# Reading a Protein Interface: A Minibinder on an AidB-like Acyl-CoA Dehydrogenase

The target is an alkylation response protein AidB-like acyl-CoA dehydrogenase from Actinomycetes, possibly a single domain of it.

Target sequence: MPPQMLHMILPRSDYEIVDDSWNVVGLRGTGSKDVIVKDAFVPSYRTMDAMKVMDGTAQREAGMTETLYLMPWSTMFPLGISSATIGIAEGALAAALDYQRERVNSSGDAIKDDPYVMYAIGEAAADINAARQELLANADRIFDMVDSGKEVSFEDRAAGRRTQVRAVWREVSAVDEIFARCGGNAARMDKPLQRYWRDVHVGQAHAIHVPTTVYHASALSSLGVDPQGPLRAMI

Starting binder, 79 residues: IRLNLYVRVSAFRIFFFDDDGDVVLVIYPKFFTLPDGRPVSVFLIEDLERGEDFLVVTVPVDPDDIDDDDVTIKVYADS

Predicted starting complex, target first:
């Protein structure tokens, strides 16, 4: 039997939180929390087939008929993570602009007159905006399909997932390029840009942003081939 | 299924808003791979409308194990 992606739901009484309150200046609310579960029993009624949640079946069986409840999980959940990652990339662009505004090059020339740096900033701004726009367009497309009562097929979901993954990878490449032009001093731990750079790479590394199975499943669907097993897990 | 878990959830928070712009749900996600190669997600969820918090752990399982009280899943992530 192939493995089943299973959601296990635990009430508050079944886990402990150790709040490791990191007083990180400038990024309050991003502190780590340790979650501990000690031999908790998860009965079957607190489990759910993740695939039925992803395709909207579980919601319909529960009588949740508003459009947002019927949206595929693969559209809505990754959008939250992808949008947060884009927000970090937008912050990185702003931080890079602030950092470069205060700088002159080693010859004393203003950074605004350096075509290499200005080119990189302009290109990154365009790529980050494109990533933002394609995420919004996919969300709107799927919403319109669900709102009008149309079926959202595996192929539709896979194309949307492809869009989400590519948007994040595009924006991370953009942040890499602008970070590369800020010099070694920007890498110092007390500077804000290196934190954005690290955070956007953490977002990119998120399991829902791994491109291999998503792109493969999308391509198979375009050929009329129904993806099997692990190729379905992230769609 | 019985669960044992120790993970440090993500520094990122995901906010969901209602039509009035009020935050109704906050999620602290964590994704990683177990030593045996299985992908795992852990979501610490704060449901502000209901005033309830809960944990959702998602992992591939053998379908035969779902109703088995003797099966223990261990989920530990160091970083």
């Amino acid at each position: 039997m192939p493995p089943q992606m299973l959601h296990m739901i635990l009430p508050r009484s079944d886990y402990e939180i150790v709040d490791d309150s990191w007083n990180v200046v400038g990024l309050r609310g991003t502190g780590s929390k340790d979650v501990i579960v000690k031999d908790a029993f998860v009965p079957s009624y607190r489990t759910m087939d993740a695939m039925k949640v992803m395709d909207g079946t579980a919601q319909r069986e529960a009588g949740m008929t508003e459009t947002l409840y019927l949206m595929p999980w693969s559209t809505m959940f990754p959008l939250g993570i992808s949008s947060a990652t884009i927000g970090i990339a937008e912050g990185a662009l702003a931080a890079a602009l602030d950092y470069q505004r205060e700088r002159v090059n080693s010859s004393g020339d203003a950074i605004k007159d350096d075509p290499y740096v200005m080119y990189a900033i302009g290109e990154a701004a365009a790529d980050i905006n494109a990533a933002r726009q394609e995420l919004l367009a996919n969300a709107d497309r799927i919403f319109d399909m669900v709102d009008s009562g149309k079926e959202v097929s595996f192929e539709d979901r896979a194309a949307g997932r492809r869009t989400q993954v590519r948007a994040v990878w595009r924006e991370v490449s953009a942040v890499d390029e602008i970070f590369a032009r800020c010099g070694g001093n920007a890498a110092r731990m007390d500077k804000p840009l290196q934190r954005y750079w690290r955070d956007v790479h953490v977002g990119q590394a998120h399991a829902i942003h791994v491109p291999t199975t998503v792109y493969h499943a999308s391509a198979l669907s375009s050929l009329g081939v129904d993806p099997q097993g692990p190729l379905r897990a992230m769609i | 299924i019985r669960l044992n878990l120790y993970v440090r959830v993500s520094a990122f928070r995901i906010f969901f808003f209602d039509d009035d712009g009020d935050v109704v749900l906050v999620i602290y996600p964590k994704f990683f791979t177990l030593p045996d190669g299985r992908p795992v997600s852990v979501f610490l969820i704060e449901d502000l409308e209901r005033g309830e918090d809960f944990l959702v752990v998602t992992v591939p399982v053998d379908p035969d194990d779902i109703d088995d009280d003797d099966v223990t899943i261990k989920v530990y992530a160091d970083s």

Structures and outcomes here are computed, not measured: each verdict on binding is a prediction drawn from a modelled interface.

## The first strand and the loop that follows

The first variant changes two neighbouring binder residues, arginine 13 to glutamate and isoleucine 14 to methionine. Arg13, in a loop, hydrogen-bonds to the backbone of the target's Gly29, while Ile14 packs against target Phe77, Gly80 and Ile81. The short version for this pair: likely no change, so the baseline stands. Glu13 finds no steady partner, but Met14 still rests on Phe77 and Ile81, probably because one nonpolar side chain replaces another.

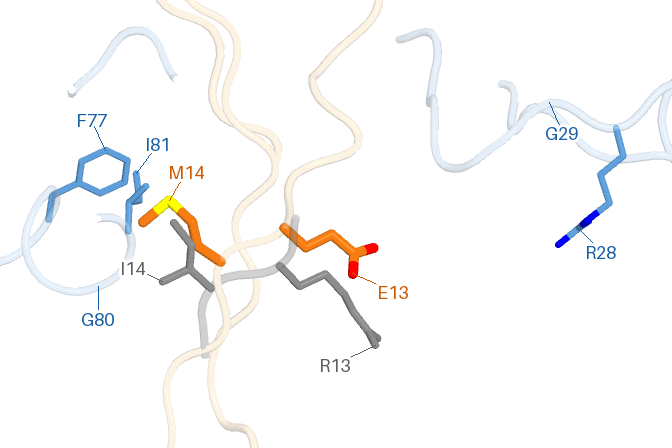
In this close-up of arginine 13 to glutamate and isoleucine 14 to methionine, the old side chains are gray, the new ones orange and the target's residues, including Phe77 and Ile81, blue. Dashes in these pictures mark polar contacts in a single prediction; the text counts only contacts that most of the models share.

The next variant carries isoleucine 1 to methionine and proline 29 to glutamate. Ile1 pairs backbone to backbone with target Val42; Pro29, on the third strand, only grazes target His206. Introduce both mutations and what you get is a predicted improvement in binding, and both join the baseline. Met1 keeps the Val42 pairing. Glu29 now packs on Phe77 and His206 and hydrogen-bonds to His206, an option proline's side chain lacks. The contacts point to position 29, though the pair is not separated.

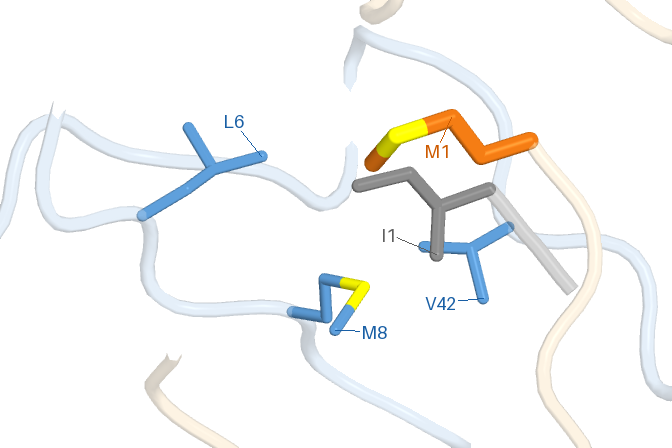
Isoleucine 1 to methionine, shown with target Leu6, Met8 and Val42.

Arginine 8 to asparagine now joins phenylalanine 43 to tyrosine. Arg8 forms a salt bridge with target Asp34, and Phe43 packs on target Trp73 and Phe77. The double mutation seems to leave predicted affinity intact, and the baseline is kept. Asn8 gives up the charge pairing but hydrogen-bonds to Asp34 and to the backbone of Lys33. Tyr43 keeps both aromatic neighbours and adds a hydrogen bond to Trp73, so polar contacts plausibly offset the lost salt bridge.

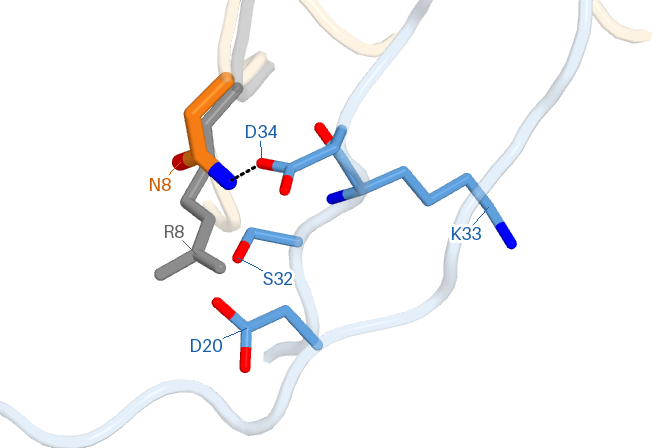
Arginine 8 to asparagine, shown with target Asp20, Ser32, Lys33 and Asp34.

In another variant, phenylalanine 12 becomes tyrosine and valine 61 becomes alanine. Phe12 reaches target Leu27, Ile81, Ala84, Gly203 and His206; Val61 pairs with the backbone of target Gln4 and packs on Leu6. The short version for the two: likely no change, and neither is carried forward. Ala61 keeps its contacts. Tyr12 retains only His206, now with a hydrogen bond, which may compensate for the lost nonpolar packing.

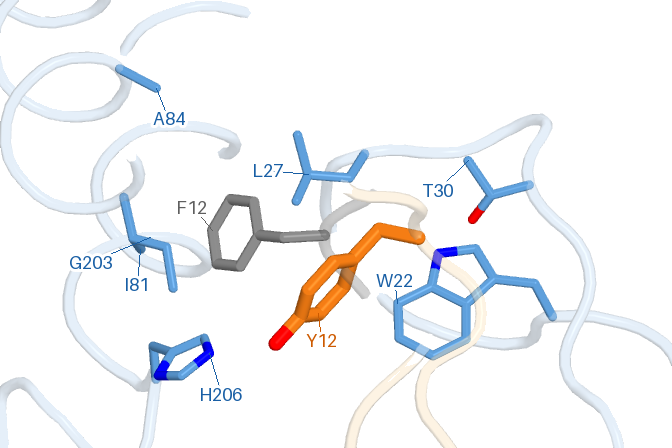
Phenylalanine 12 to tyrosine, shown with target residues including Leu27, Ile81, Ala84 and His206.

## The fifth strand, the first strand and the outer loops

Aspartate 53 to tyrosine is tried with isoleucine 66 to asparagine. Asp53 packs on target Arg12 and pairs with its backbone; Ile66 packs on target Leu6 and Ser44. Introduce the pair and what you get is a predicted decline in binding, so the baseline is unchanged. Tyr53 actually gains neighbours, touching Arg12, Tyr15 and Ile17 and hydrogen-bonding to Lys33. Asn66 loses all steady contact, perhaps because a polar side chain suits a nonpolar neighbour like Leu6 poorly.

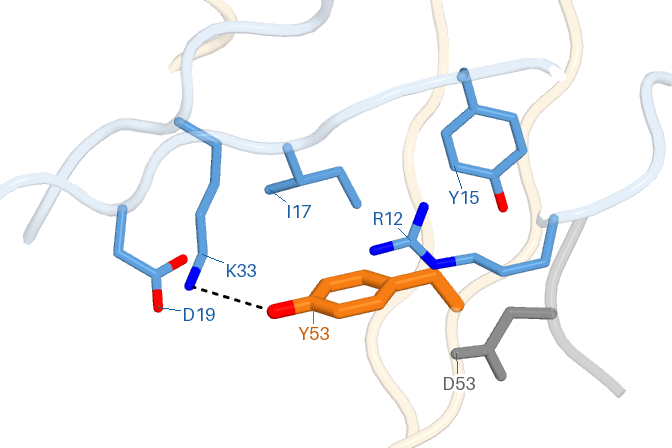
Aspartate 53 to tyrosine, shown with target Arg12, Tyr15, Ile17, Asp19 and Lys33.

Two first-strand residues change together next: arginine 2 to glutamate and leucine 5 to histidine. Arg2 makes a salt bridge with target Asp39 and packs on Phe41, while Leu5 packs on target Val35 and Val37. The combination seems to diminish predicted affinity, and the baseline holds. Glu2 has no steady contact, and His5 keeps only its backbone pairing with Val37. A likely factor is charge: glutamate beside Asp39 sets negative against negative.

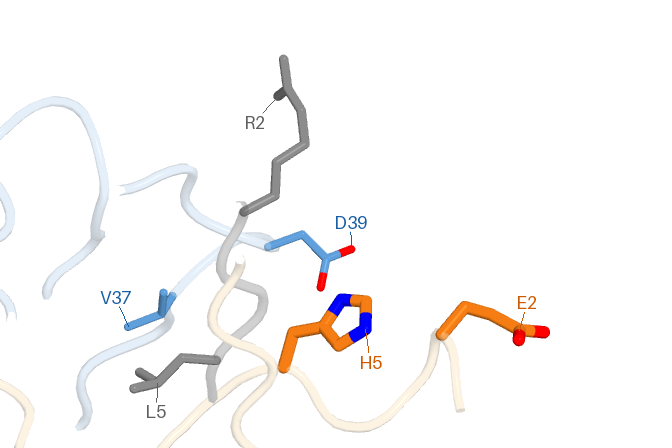
Arginine 2 to glutamate and leucine 5 to histidine, with the old binder laid onto the new pose and target Val37 and Asp39 drawn.

The next variant alters a loop near the binder's end, with aspartate 67 to tyrosine and aspartate 69 to glutamate. Asp67 hydrogen-bonds to target Ser44, and Asp69 packs on target Phe41. The short version for these mutations: likely no change, with the baseline retained. Tyr67 still packs on Ser44 and Glu69 on Phe41. Both sites keep their main neighbour, which may be why little shifts.

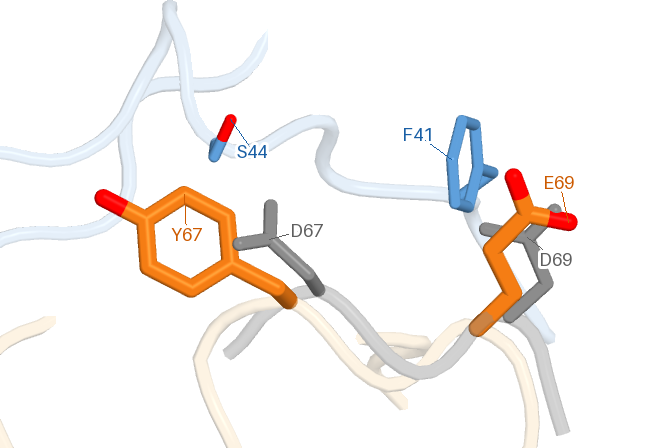
Aspartate 67 to tyrosine and aspartate 69 to glutamate, shown with target Phe41 and Ser44.

Alanine 11 to proline is paired with arginine 38 to tryptophan. Ala11 packs on target Trp22 and uses its backbone to hydrogen-bond to Thr30; Arg38, on the fourth strand, has no steady target contact. Introduce both and what you get is a large predicted improvement in binding, and both enter the baseline. Pro11 keeps the Thr30 bond and packs on Leu27 and Thr30. Trp38 covers target Pro3, Met5, Gly229, Pro230 and Ala233, a largely nonpolar patch that a big aromatic ring should suit. Trp38 gains the most contact, but the credit remains shared.

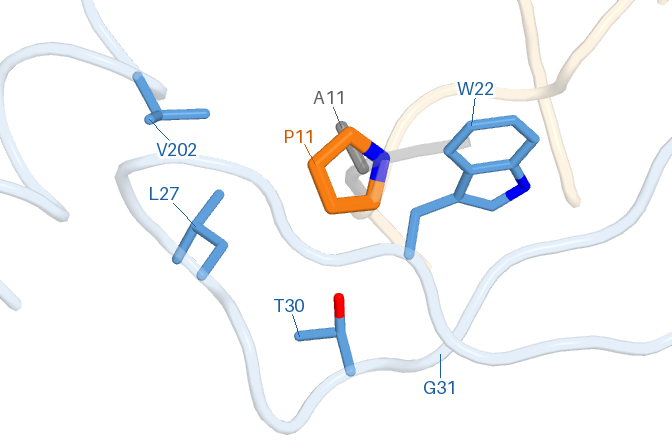
Alanine 11 to proline, shown with target Trp22, Leu27, Thr30, Gly31 and Val202.

## The aromatic cluster and its neighbours

Here phenylalanine 31 becomes serine and phenylalanine 43 becomes leucine. Phe31 packs on target Trp73, Phe77, Ala207, Ile208 and Met234; Phe43 packs on Trp73 and Phe77. The double mutation seems to diminish predicted affinity, leaving the baseline as it was. Ser31 scarcely meets His206 and Ala207, and Leu43 keeps only Phe77. Serine is probably too small and polar to fill a nonpolar site.

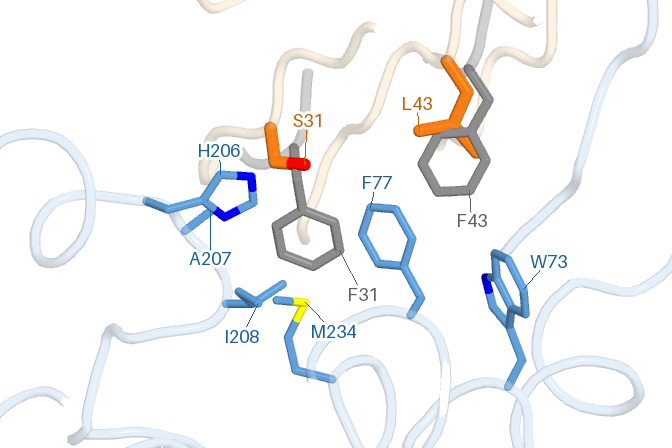
Phenylalanine 31 to serine and phenylalanine 43 to leucine, shown with target residues including Trp73, Phe77, Ile208 and Met234.

Phenylalanine 12 to tyrosine returns, this time with isoleucine 14 to leucine. Phe12 touches the same five target residues as before, and Ile14 packs on Phe77. The short version for this pairing: likely worse binding, so neither mutation is kept. Leu14 holds Phe77 and adds Ile81, but Tyr12 now packs only on Val202, without the earlier hydrogen bond to His206. That uncompensated loss of nonpolar contact may explain the result.

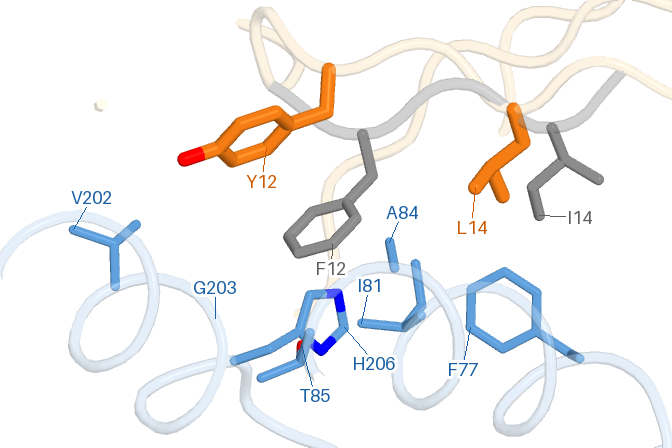
Phenylalanine 12 to tyrosine and isoleucine 14 to leucine, shown with target residues including Phe77, Ile81, Val202 and His206.

Methionine 1 to isoleucine and glutamate 29 to proline restore the starting residues at both positions. Met1 pairs with the Val42 backbone; Glu29 packs on Phe77, Ile81 and His206 and hydrogen-bonds to His206. Introduce this reversal and what you get is a large predicted decline in binding, and the baseline remains. Ile1 keeps its pairing, whereas Pro29 retains only Phe77. Losing the polar contact with His206 may contribute, though both residues moved together.

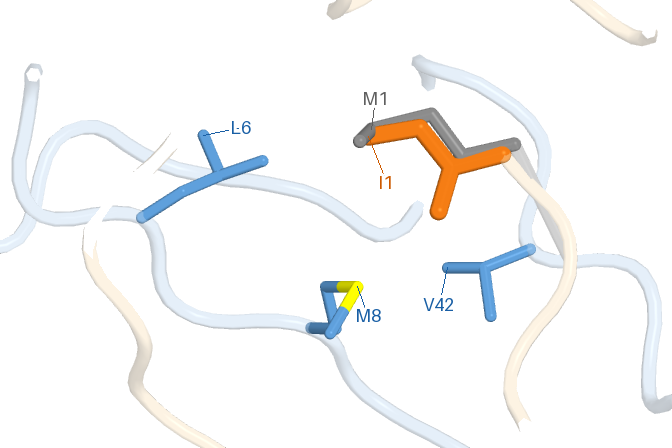
Methionine 1 to isoleucine, shown with target Leu6, Met8 and Val42.

The aromatic pair is revisited with phenylalanine 31 to methionine and phenylalanine 43 to tyrosine. The old residues share target Trp73 and Phe77, with Phe31 also reaching Ala207, Ile208 and Met234. The combination seems to leave predicted affinity intact, and the baseline is not replaced. Met31 packs on Phe77, His206, Ile208 and Met234, and Tyr43 again adds a hydrogen bond to Trp73. Methionine is large and nonpolar enough, it appears, to occupy much of phenylalanine's place.

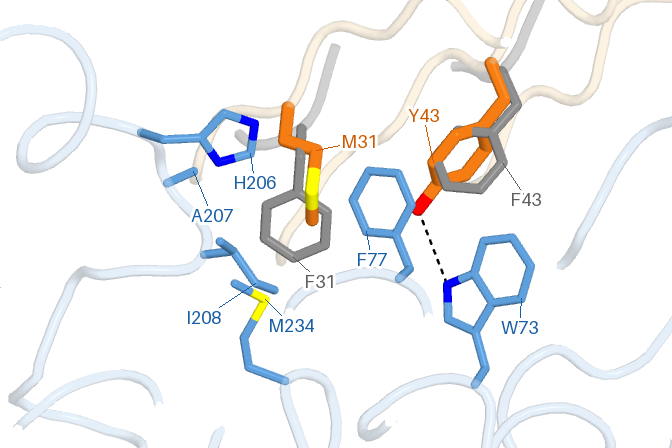
Phenylalanine 31 to methionine and phenylalanine 43 to tyrosine, shown with target residues including Trp73, Phe77, Ile208 and Met234.

Phenylalanine 12 to leucine is then combined with isoleucine 66 to methionine. Phe12 spans Leu27, Ile81, Ala84, Gly203 and His206 on the target, and Ile66 packs on Leu6. The short version for the two: likely worse binding, and the baseline stays. Met66 still meets Leu6, but Leu12 retains only Ile81. The smaller side chain probably cannot cover the area that phenylalanine does.

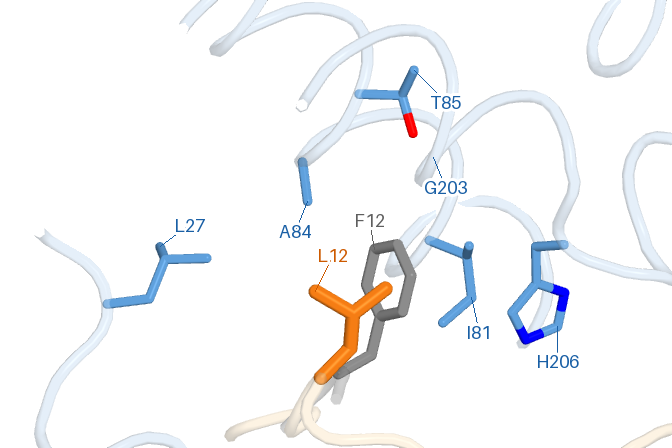
Phenylalanine 12 to leucine, shown with target residues including Leu27, Ile81, Ala84 and His206.

## The loop at 11 to 13 and the strands beside it

Proline 11 to tyrosine comes with aspartate 67 to serine. Pro11 packs on target Leu27 and Thr30 and bonds to Thr30 through its backbone; Asp67 lies only near Ser44. Introduce them and what you get is a predicted decline in binding, so Pro11 and Asp67 remain. Tyr11 turns to other partners, packing on Val202, Ala205 and His206 and hydrogen-bonding to the backbone of Val202 and His206. Its larger side chain may disturb the loop, since Arg13 also loses its bond to Gly31.

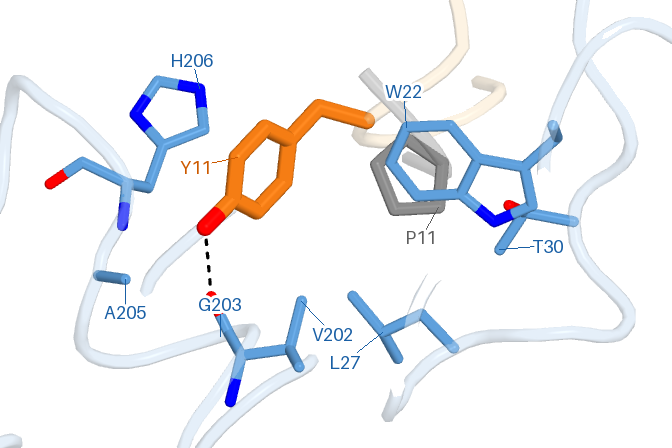
Proline 11 to tyrosine, shown with target residues including Leu27, Thr30, Val202 and His206.

Proline 39 to glycine is matched with aspartate 53 to glutamate. Pro39 packs on target Met5, Ala233 and Met234, while Asp53 makes only passing contact around Arg12 and Tyr15. The pair seems to diminish predicted affinity, and the baseline is unaltered. Glu53 gains a salt bridge with Arg12 and a hydrogen bond to Tyr15, yet Gly39 hardly meets Met5 and Ala233. Glycine has no side chain to fill that nonpolar site, a plausible reason for the loss.

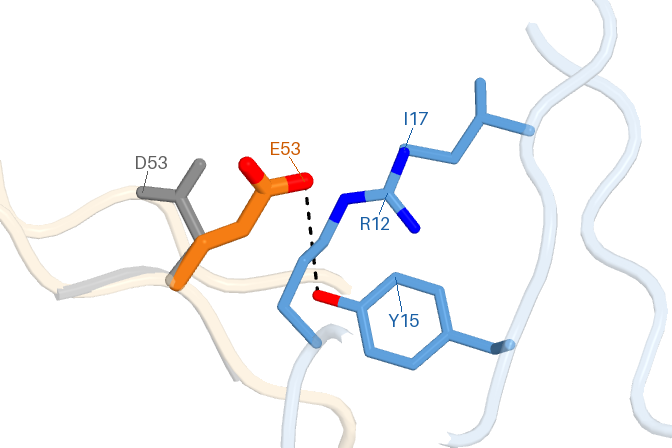
Aspartate 53 to glutamate, shown with target Arg12, Tyr15 and Ile17.

Glutamate 29 to aspartate tests a shorter acid, alongside valine 61 to lysine. Glu29 packs on Phe77, Ile81 and His206 and hydrogen-bonds to His206; Val61 pairs with Gln4 and packs on Leu6. The short version for this variant: likely much worse binding, and the baseline endures. Asp29 loses only Ile81, and Lys61 keeps its listed contacts. These small changes do not account for so large a drop.

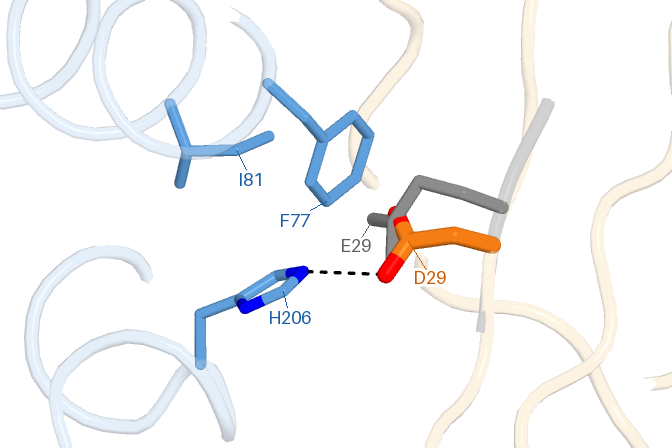
Glutamate 29 to aspartate, shown with target Phe77, Ile81 and His206.

Arginine 2 to phenylalanine is joined by proline 39 to tryptophan. Arg2 holds its salt bridge with target Asp39 and packs on Phe41; Pro39 packs on Met5, Ala233 and Met234. Introduce both and what you get is a predicted decline in binding, with neither retained. Trp39 adds Met54 and a hydrogen bond to the Ala233 backbone, and Phe2 packs on Asp39, Ala40 and Phe41. More contact does not help here; the lost charge pairing at Asp39 may matter.

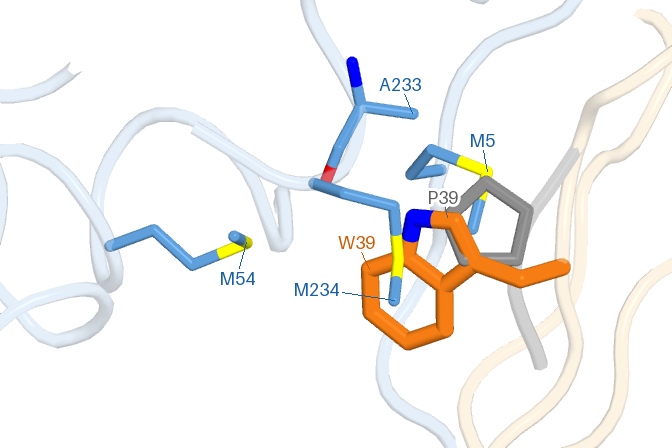
Proline 39 to tryptophan, shown with target Met5, Met54, Ala233 and Met234.

Arginine 13 to proline appears with tryptophan 38 to asparagine. Arg13 hydrogen-bonds to the backbone of target Thr30 and Gly31, and Trp38 covers Pro3, Met5, Gly229, Pro230 and Ala233. The double mutation seems to diminish predicted affinity greatly, so the baseline keeps both old residues. Pro13 has no steady contact, and Asn38 barely reaches Pro3. Swapping a large aromatic for a small polar side chain probably exposes the nonpolar patch, although the loss at Arg13 may contribute.

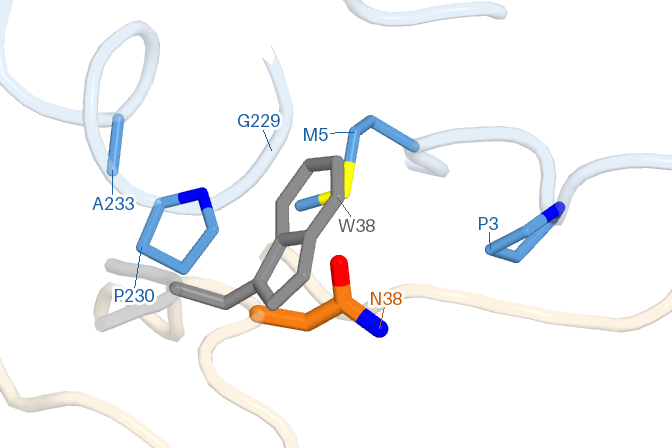
Tryptophan 38 to asparagine, shown with target Pro3, Met5, Gly229, Pro230 and Ala233.

## The assembled interface

The best design overall is the baseline carrying methionine 1, glutamate 29, proline 11 and tryptophan 38, with a large predicted gain over the start.

Final binder: MRLNLYVRVSPFRIFFFDDDGDVVLVIYEKFFTLPDGWPVSVFLIEDLERGEDFLVVTVPVDPDDIDDDDVTIKVYADS

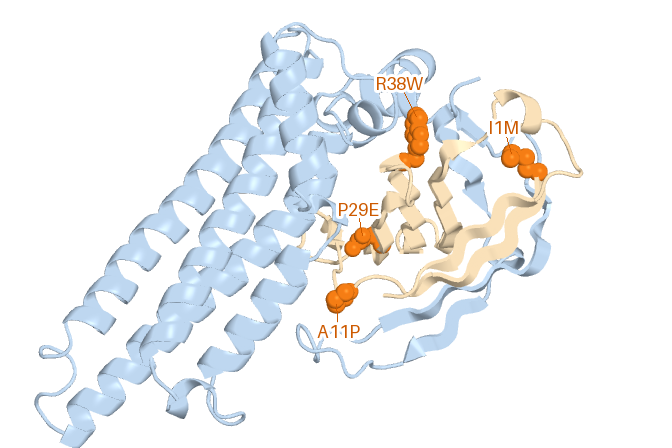
The whole final complex, with the target pale blue, the binder pale orange and the side chains that differ from the start as orange spheres.

## What this target wants from a binder

The predictions favor a broad nonpolar surface with a few well-placed polar contacts. Position 38 appears to want a large aromatic residue over Pro3, Met5 and Pro230, and proline is the best residue tried at neighbouring 39. Phenylalanine serves well at 12; tyrosine there is tolerated once but not beside leucine 14, and leucine does poorly in its pair. Position 31 accepts phenylalanine or methionine, but probably not serine; position 43 accepts phenylalanine or tyrosine.

Among polar sites, arginine 2 suits Asp39, where both glutamate and phenylalanine accompany losses. Glutamate 29 suits His206, with proline and aspartate each part of a sharply worse pair. Proline 11 is favored over tyrosine, again on the evidence of a pair. Arginine 13 is less certain: glutamate is tolerated in the starting context, while proline appears only beside the loss of Trp38.

Asparagine at 8, alanine at 61 and conservative change at 69 look tolerable. The main things to avoid are reversed charge near Asp39, small or polar residues in the nonpolar sites, and the assumption that added contacts always bring a better predicted outcome. Because mutations came in pairs, each of these lessons remains provisional.